# Editing a minibinder against a YhcH/YjgK/YiaL family protein

The starting design was a 64-residue minibinder that laid several strands and a loop against a YhcH/YjgK/YiaL family protein from Phycisphaerales. Every structure and binding effect described here was computed, not measured.

Target sequence: MIVDVLNRADYLKNLGPNFQTALAFLNKPRLDELEDDRYDLHGDDVFAIVQTYMTKPVDQRKWEAHKKYLDIQYIISGHEHIGYTQLSMVKPLVPYDAKKEIAFFKGEPGLGSFIPMKAGMFMVLGPQDAHMPSVTLTVPEEVRKIVVKVAVEPTVYPK

Starting binder: MRVFIRRSNGERERFDADDVEDVDVSDDGRTVTLRDANGKTHTFPSRRVKEFYQSQDAAVVDLD

Predicted starting complex, target first:
């Protein structure tokens, strides 16, 4: 798991070409003018989802994890908390569904670190990271977010 | 949850999912069904469901 601001994220290029593709997209001007949609960035290896939603209290959220893709969750506008814990700290709630690319988990009350996220910040979450997105600790508010999906096992091309 | 549906011919369907409670893929992998908050279902047949990704807040579906 990584948490940082986008203007200090150049080091993510060292994680491979697909992270370079993700950063190139996130560094485009006027990201706030994108429509809520899916954007293909590189084959099946990198794509982005732009979405708008209202945050919810912890008791209306679940722990989730993915297996095929890492998340780069970038806040365009608004404020939320993203809960983070190691996957080993949670118990299965809904088994991994390979068709939906998701599993859900249950944690003990008070489990996890809830990190305040605001415009310009990002979080990188791998398959070993359980996360609880879109959380408010106060009142619901509107958030615009980009989630860049980066394949864990990138496509290997012949030289 | 919000649902984004895309077809192989390039057509996009942005089903407003403020009211979507559930998204399922049929056992034969050819149909996606959305159930809204009013209990109404919306069915999207295809040759196959190519990709399906979900979070708690969104689903993304590619149909062939």
């Amino acid at each position: 798991m990584i948490v940082d601001v986008l203007n200090r994220a150049d080091y993510l290029k060292n994680l491979g070409p697909n992270f370079q593709t993700a950063l190139a997209f996130l560094n485009k001007p006027r990201l706030d003018e994108l429509e809520d949609d899916r954007y293909d960035l590189h084959g099946d290896d990198v794509f982005a989802i732009v979405q708008t939603y209202m945050t919810k209290p912890v008791d209306q959220r679940k722990w989730e994890a993915h297996k095929k893709y890492l998340d780069i969750q970038y806040i365009i506008s608004g404020h939320e908390h993203i809960g983070y814990t190691q996957l080993s700290m949670v118990k299965p709630l809904v088994p991994y569904d390979a068709k939906k690319e998701i599993a859900f988990f249950k944690g003990e009350p008070g489990l996890g670190s809830f990190i305040p996220m605001k415009a310009g910040m990002f979080m990188v979450l791998g398959p070993q990271d359980a996360h609880m997105p879109s959380v408010t600790l106060t009142v619901p508010e509107e958030v615009r977010k980009i989630v860049v999906k980066v394949a864990v096992e990138p496509t290997v091309y012949p030289k | 949850m919000r649902v984004f549906i895309r077809r192989s011919n390039g057509e996009r369907e942005r089903f407003d999912a403020d009211d979507v409670e559930d998204v399922d893929v049929s056992d034969d992998g050819r149909t996606v069904t959305l159930r809204d908050a009013n209990g109404k279902t919306h069915t999207f047949p295809s040759r196959r469901v190519k990709e399906f990704y979900q979070s708690q807040d969104a689903a993304v579906v590619d149909l062939d």

The binder's first two strands offered arginines to the target's acidic Glu35, Asp36, Asp37 and Asp40. Its third and sixth strands met the target loop carrying Lys99 and Lys100, and its seventh lay over target Arg38 and Ile49. Between the sixth and seventh strands, binder Gln56 and Asp57 reached toward target Arg61, Glu64 and Ser134.

Each candidate below was made by editing binder residues in the incumbent, the best design up to that point.

## Q56D

Binder Gln56 packed against target Arg61, Lys62 and Phe104, and hydrogen-bonded to Glu64 and the Lys62 backbone. After Q56D, predicted affinity fell far below the incumbent's. No reliable bound arrangement emerged. Aspartate is shorter, cannot donate a side-chain hydrogen bond, and would probably repel Glu64.

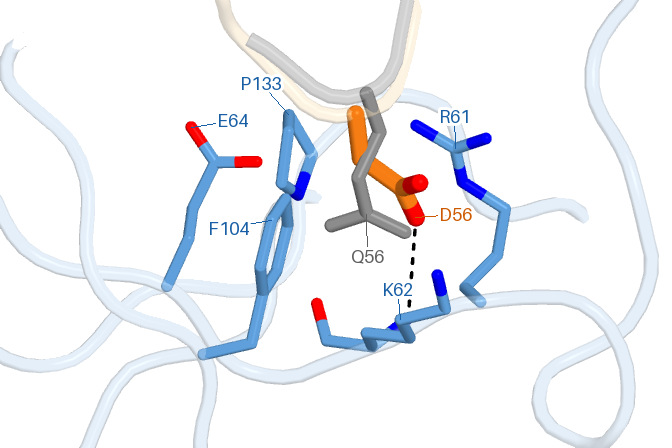
Q56D beside target Arg61, Lys62, Glu64 and Phe104, with the old side chain gray, the new one orange and target residues blue. Here and below, any dashes link polar atoms that lie close in one sampled model; the discussion ignores those that don't recur across predictions.

## F52H

Binder Phe52 rested on target Lys99 and Lys100. With F52H, the predicted outcome was a decline in binding. Histidine touched the same lysines, and binder Asp22 even gained a salt bridge to Lys100. Perhaps a polar ring suited the lysines' hydrocarbon stems less well.

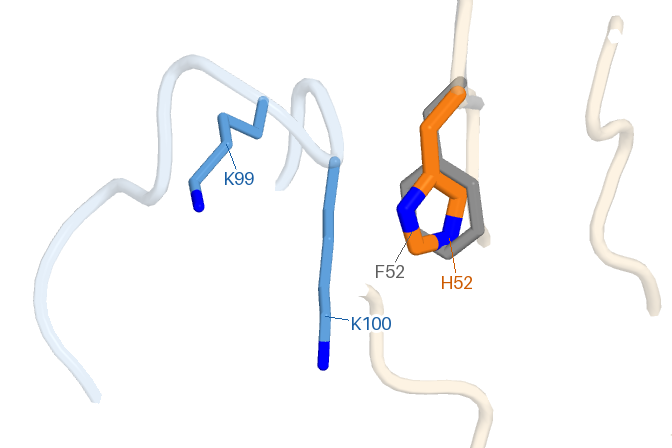
F52H with target Lys99 and Lys100.

## Q56E

Q56E kept the length of binder Gln56 but replaced the amide that bonded to target Glu64 and the Lys62 backbone. Versus the incumbent, it was predicted to bind far worse. Again the binder could not be placed with confidence. Since reach was preserved, the likely trouble was an acid where a hydrogen-bond donor had been.

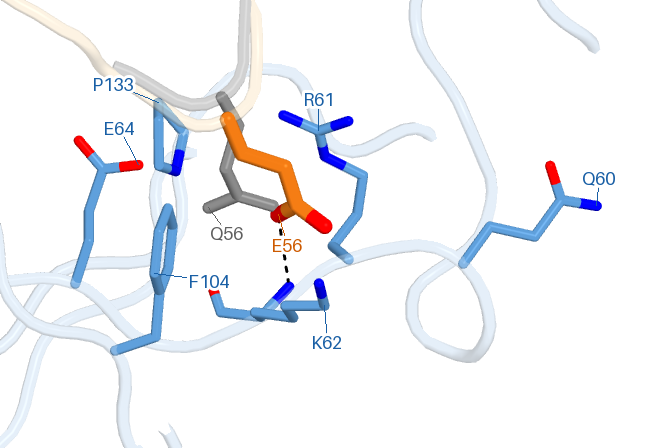
Q56E among target Arg61, Lys62, Glu64 and Phe104.

## R14K and D57E

Binder Arg14 formed salt bridges with target Glu35 and Asp37, while binder Asp57 paired with Arg61 and hydrogen-bonded to Ser134. Carrying R14K and D57E, the candidate was predicted to bind about as well as the incumbent, which stayed in place.

Lys14 kept those bridges and added a bond to the target's Asp36 backbone. Glu57 retained Ser134, traded Arg61 for Lys145 and packed on target Tyr53 and Pro133, but came close to Glu64. Gains and costs may have cancelled.

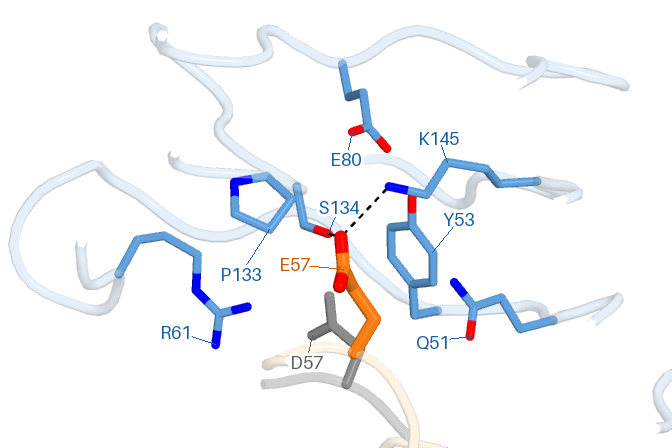
D57E with target Tyr53, Arg61, Pro133, Ser134 and Lys145.

## K50F and Q56P

Binder Lys50 had no persistent target contact, whereas Gln56 sat among target Arg61, Lys62, Glu64 and Phe104. After K50F and Q56P, the candidate showed a large predicted loss in affinity, and its position on the target was uncertain. Proline removes side-chain and backbone donors and constrains the loop, making it a plausible cause, though the edits were not separated.

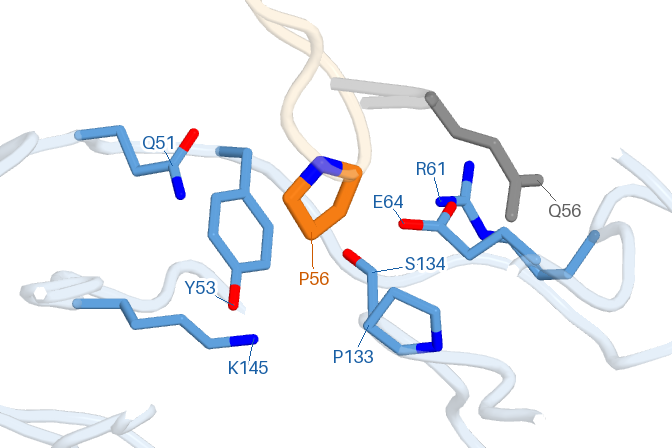
Q56P with target Arg61, Glu64, Pro133 and Ser134.

## D57G

D57G removed the binder side chain that engaged target Arg61 and Ser134. The computed outcome was a steep decline in binding, with no dependable model of the complex. Glycine can replace neither interaction, and it may also have loosened the loop that presented binder Gln56.

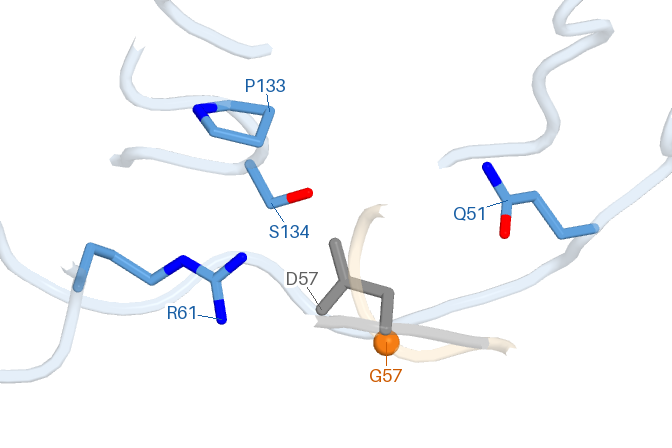
D57G near target Arg61, Pro133 and Ser134.

## V25D and D57S

Binder Val25 packed on target Lys99, and binder Asp57 held Arg61 and Ser134. Versus the incumbent, V25D with D57S was predicted to bind worse, and no convincing placement was found. Serine lacks the charge for a salt bridge, and aspartate gives up valine's nonpolar surface and preference for strands. Either could have contributed.

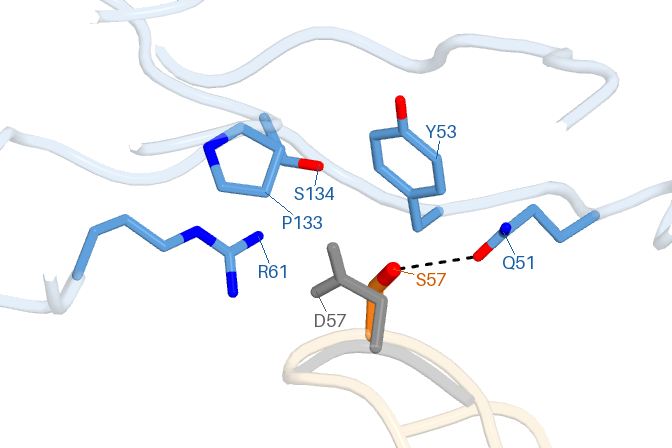
D57S near target Arg61, Pro133 and Ser134.

## Q56N

Q56N shortened binder Gln56 by a methylene, keeping the amide that bonded to target Lys62 and Glu64. The candidate carrying it was predicted to be a weaker binder than the incumbent. Asn56 preserved those hydrogen bonds and touched Arg61, but no longer packed on Lys62 or Phe104. Alongside the acidic variants, this suggested that the amide secured the pose and glutamine's length completed the fit.

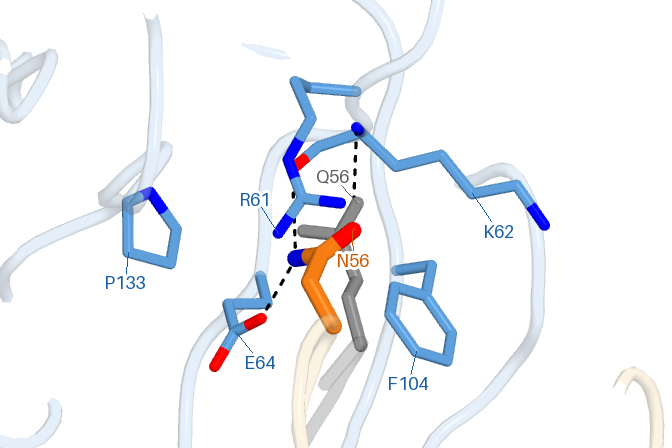
Q56N with target Arg61, Lys62, Glu64 and Phe104.

## F52V

F52V put a small branched side chain where binder Phe52 had lain against target Lys99 and Lys100. After this edit, the candidate showed a predicted gain in affinity and became the incumbent.

Val52 packed only on Lys100, and binder Arg14 lost its bridge to Glu35, so the contacts did not explain the gain. Valine is nonpolar, unlike histidine, and favors strands, so it may have steadied this one.

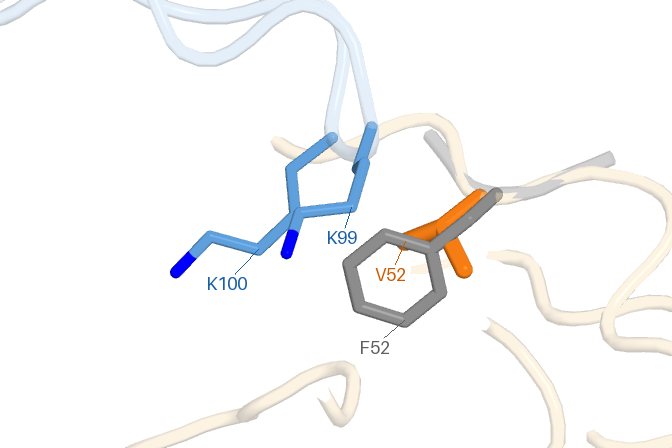
F52V with target Lys99 and Lys100.

## R14K and V23A

In the new incumbent, binder Arg14 hydrogen-bonded to the target's Asp36 backbone, and the backbone of binder Val23 bonded to Lys100. With R14K and V23A, the predicted outcome was a sharp decline.

Lys14 made no lasting contact. Ala23 kept its backbone bond, but binder Val25 lost Lys99 and Gln54 lost Ile102. Since R14K had appeared in an earlier neutral pair, I suspect alanine undermined the third strand, although neither edit was tested alone.

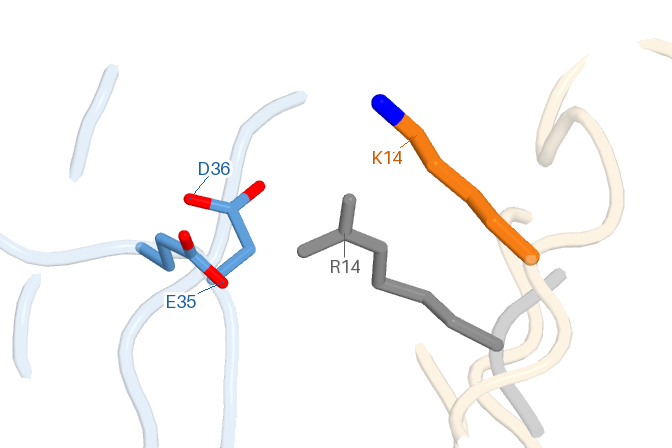
R14K beside target Glu35 and Asp36.

## V25I and V60I

Binder Val25 packed on target Lys99 and bonded to it through the backbone, while binder Val60 covered Arg38 and Ile49. Versus the incumbent, V25I with V60I was predicted to bind worse.

Both isoleucines kept their packing partners, but the backbone bond disappeared, as did binder Phe4's contact with Ile49 and Gln54's with Ile102. Extra bulk at either site may have nudged neighbors away from the target.

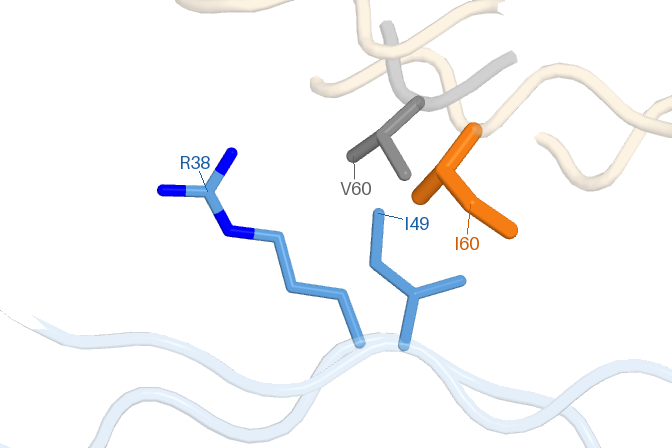
V60I against target Arg38 and Ile49.

## D57E

This time D57E came alone, lengthening the binder acid that met target Arg61 and Ser134. Carrying it, the candidate was predicted to be weaker than the incumbent.

Glu57 again kept Ser134 and swapped Arg61 for Lys145, now approaching both Glu64 and Glu80 of the target. Binder Gln56 also lost its packing on Arg61. The longer acid apparently overshot into repulsive surroundings; earlier, R14K or the different background may have masked that cost.

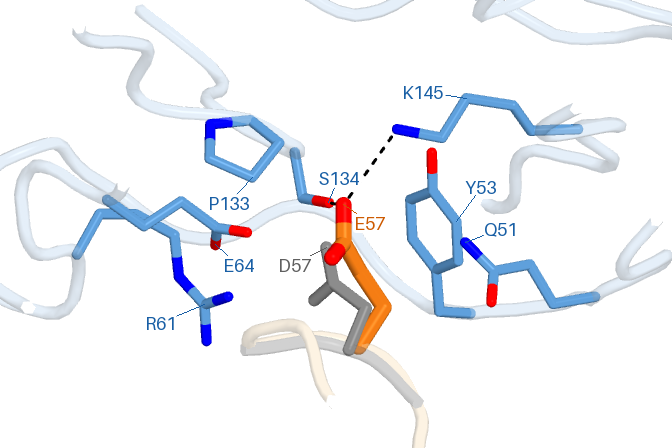
D57E with target Arg61, Glu64, Ser134 and Lys145.

## V60T

V60T replaced a methyl of binder Val60, which lay on target Arg38 and Ile49, with a hydroxyl. After the edit, predicted affinity rose, and the candidate became the incumbent.

Thr60 kept that packing and added a hydrogen bond to Arg38, though binder Val25 lost its backbone bond to Lys99. Threonine seemed to suit this half-charged, half-nonpolar patch by offering a polar group without added bulk.

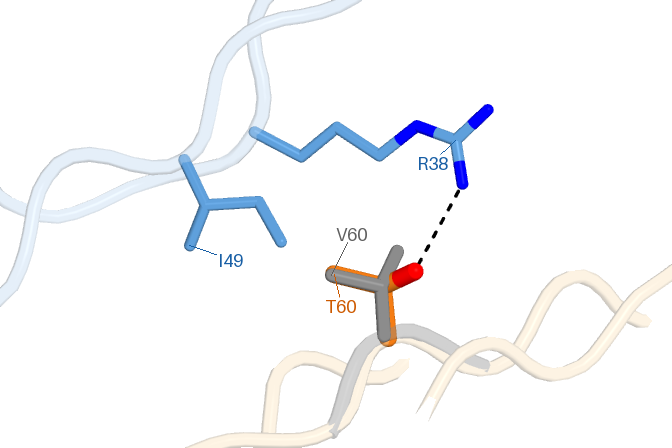
V60T against target Arg38 and Ile49.

## V23I

Binder Val23 met target Lys100 through a backbone hydrogen bond. With V23I, the computed outcome was a decline in binding. Ile23 kept the bond and added packing on Lys100, but binder Asp27 lost a salt bridge to Lys99. Taken with the alanine candidate, this hinted that valine's size positioned the strand best.

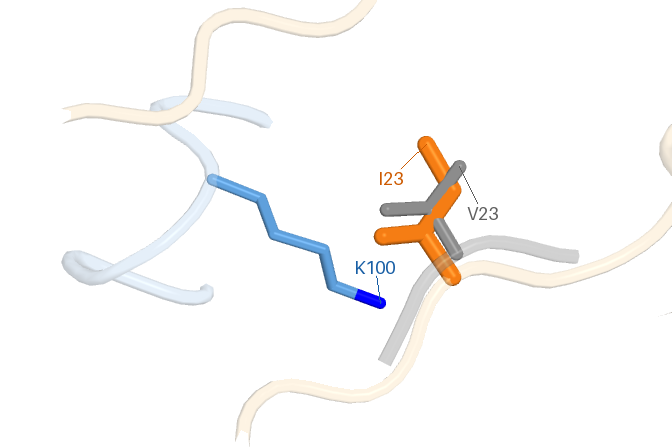
V23I beside target Lys100.

## R2M and Y53V

Binder Arg2 packed and formed a salt bridge with target Asp36. Binder Tyr53 by now lay against Phe47, Ile49, His66, Glu101 and Lys149, hydrogen-bonding to the last. Versus the incumbent, R2M with Y53V was predicted to bind far better, and the candidate took its place.

Met2 gave up the bridge but packed on target Asp36, Gln51 and Thr52. Val53 touched only Phe47 and Lys149, while binder Glu51 moved away from target Asp44 and paired with Lys68. Broader packing by methionine, or closer seating without the bulky ring, could explain the gain; neither edit can be credited alone.

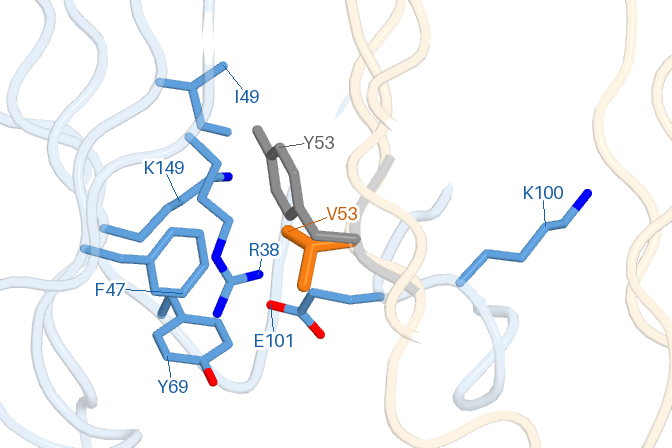
Y53V with target Phe47, Ile49, Tyr69, Glu101 and Lys149.

## V53D

Binder Val53 packed on target Phe47 and Lys149. Carrying V53D, the candidate was predicted to be a far weaker binder than the incumbent.

Asp53 gained a salt bridge to Lys149 but sat against Phe47 and near Glu101. Binder Glu51 left Lys68 and returned toward Asp44, and binder Asp18 lost a bridge to Lys56. The new ion pair probably could not pay for confining a charge beside an aromatic ring and another acid.

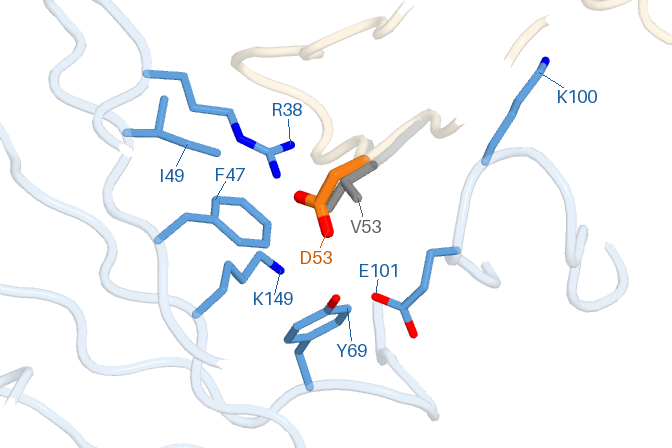
V53D with target Phe47, Glu101 and Lys149.

## Q54V

Binder Gln54 shared a backbone hydrogen bond with target Lys100 and packed on Ile102. After Q54V, the candidate showed a predicted loss in affinity. Val54 kept both interactions and added packing on Lys100, so the local contacts offered no explanation. Lost salt bridges from binder Asp18 to Lys56 and Asp62 to Arg38 suggested a small shift of the whole binder.

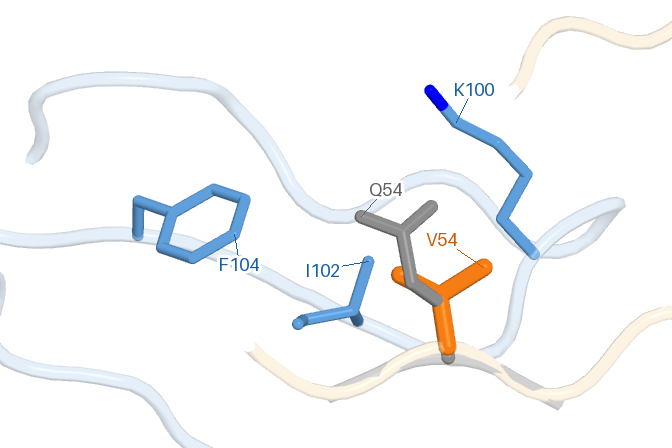
Q54V with target Lys100, Ile102 and Phe104.

## The resulting design

The best design carried R2M, F52V, Y53V and V60T. It had a confidently modelled interface and was predicted to bind far better than the start.

Final binder: MMVFIRRSNGERERFDADDVEDVDVSDDGRTVTLRDANGKTHTFPSRRVKEVVQSQDAATVDLD

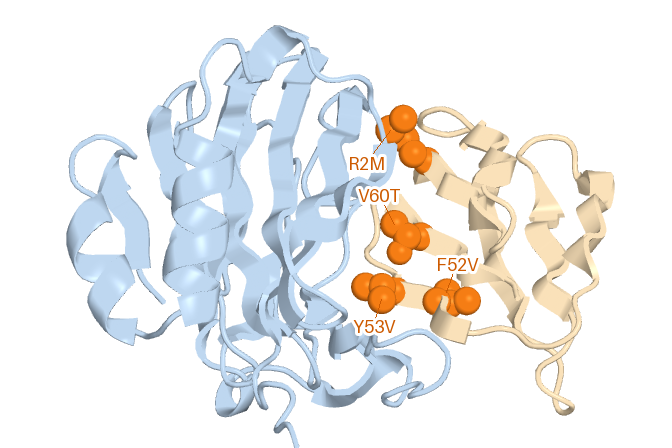
The final complex, with the target pale blue, the binder pale orange and side chains that differ from the start as orange spheres.

## What this target wants

The predictions favored keeping the binder's Gln56 and Asp57: a full-length neutral amide for target Lys62, Glu64 and Phe104, and a short acid for Arg61 and Ser134. Acids at 56 and glycine at 57 were especially costly.

Along the target's Lys99 to Ile102 loop, they favored binder valines at 23, 25 and 52 and glutamine at 54, with backbone bonds to Lys100. The evidence for Val25 came only from paired edits. Over target Arg38 and Ile49, they favored threonine at binder position 60, small and able to hydrogen-bond. Methionine at 2, reaching target Gln51 and Thr52, and valine at 53, against Phe47, were favored as a pair. Binder Arg6 and Arg12 still faced the target's acidic strand, but were never varied.

The predictions argued against a charge beside target Phe47, acids near Glu64 or Glu101, and extra bulk on the binder's third strand. An added local contact often failed to help when interactions elsewhere were lost with it.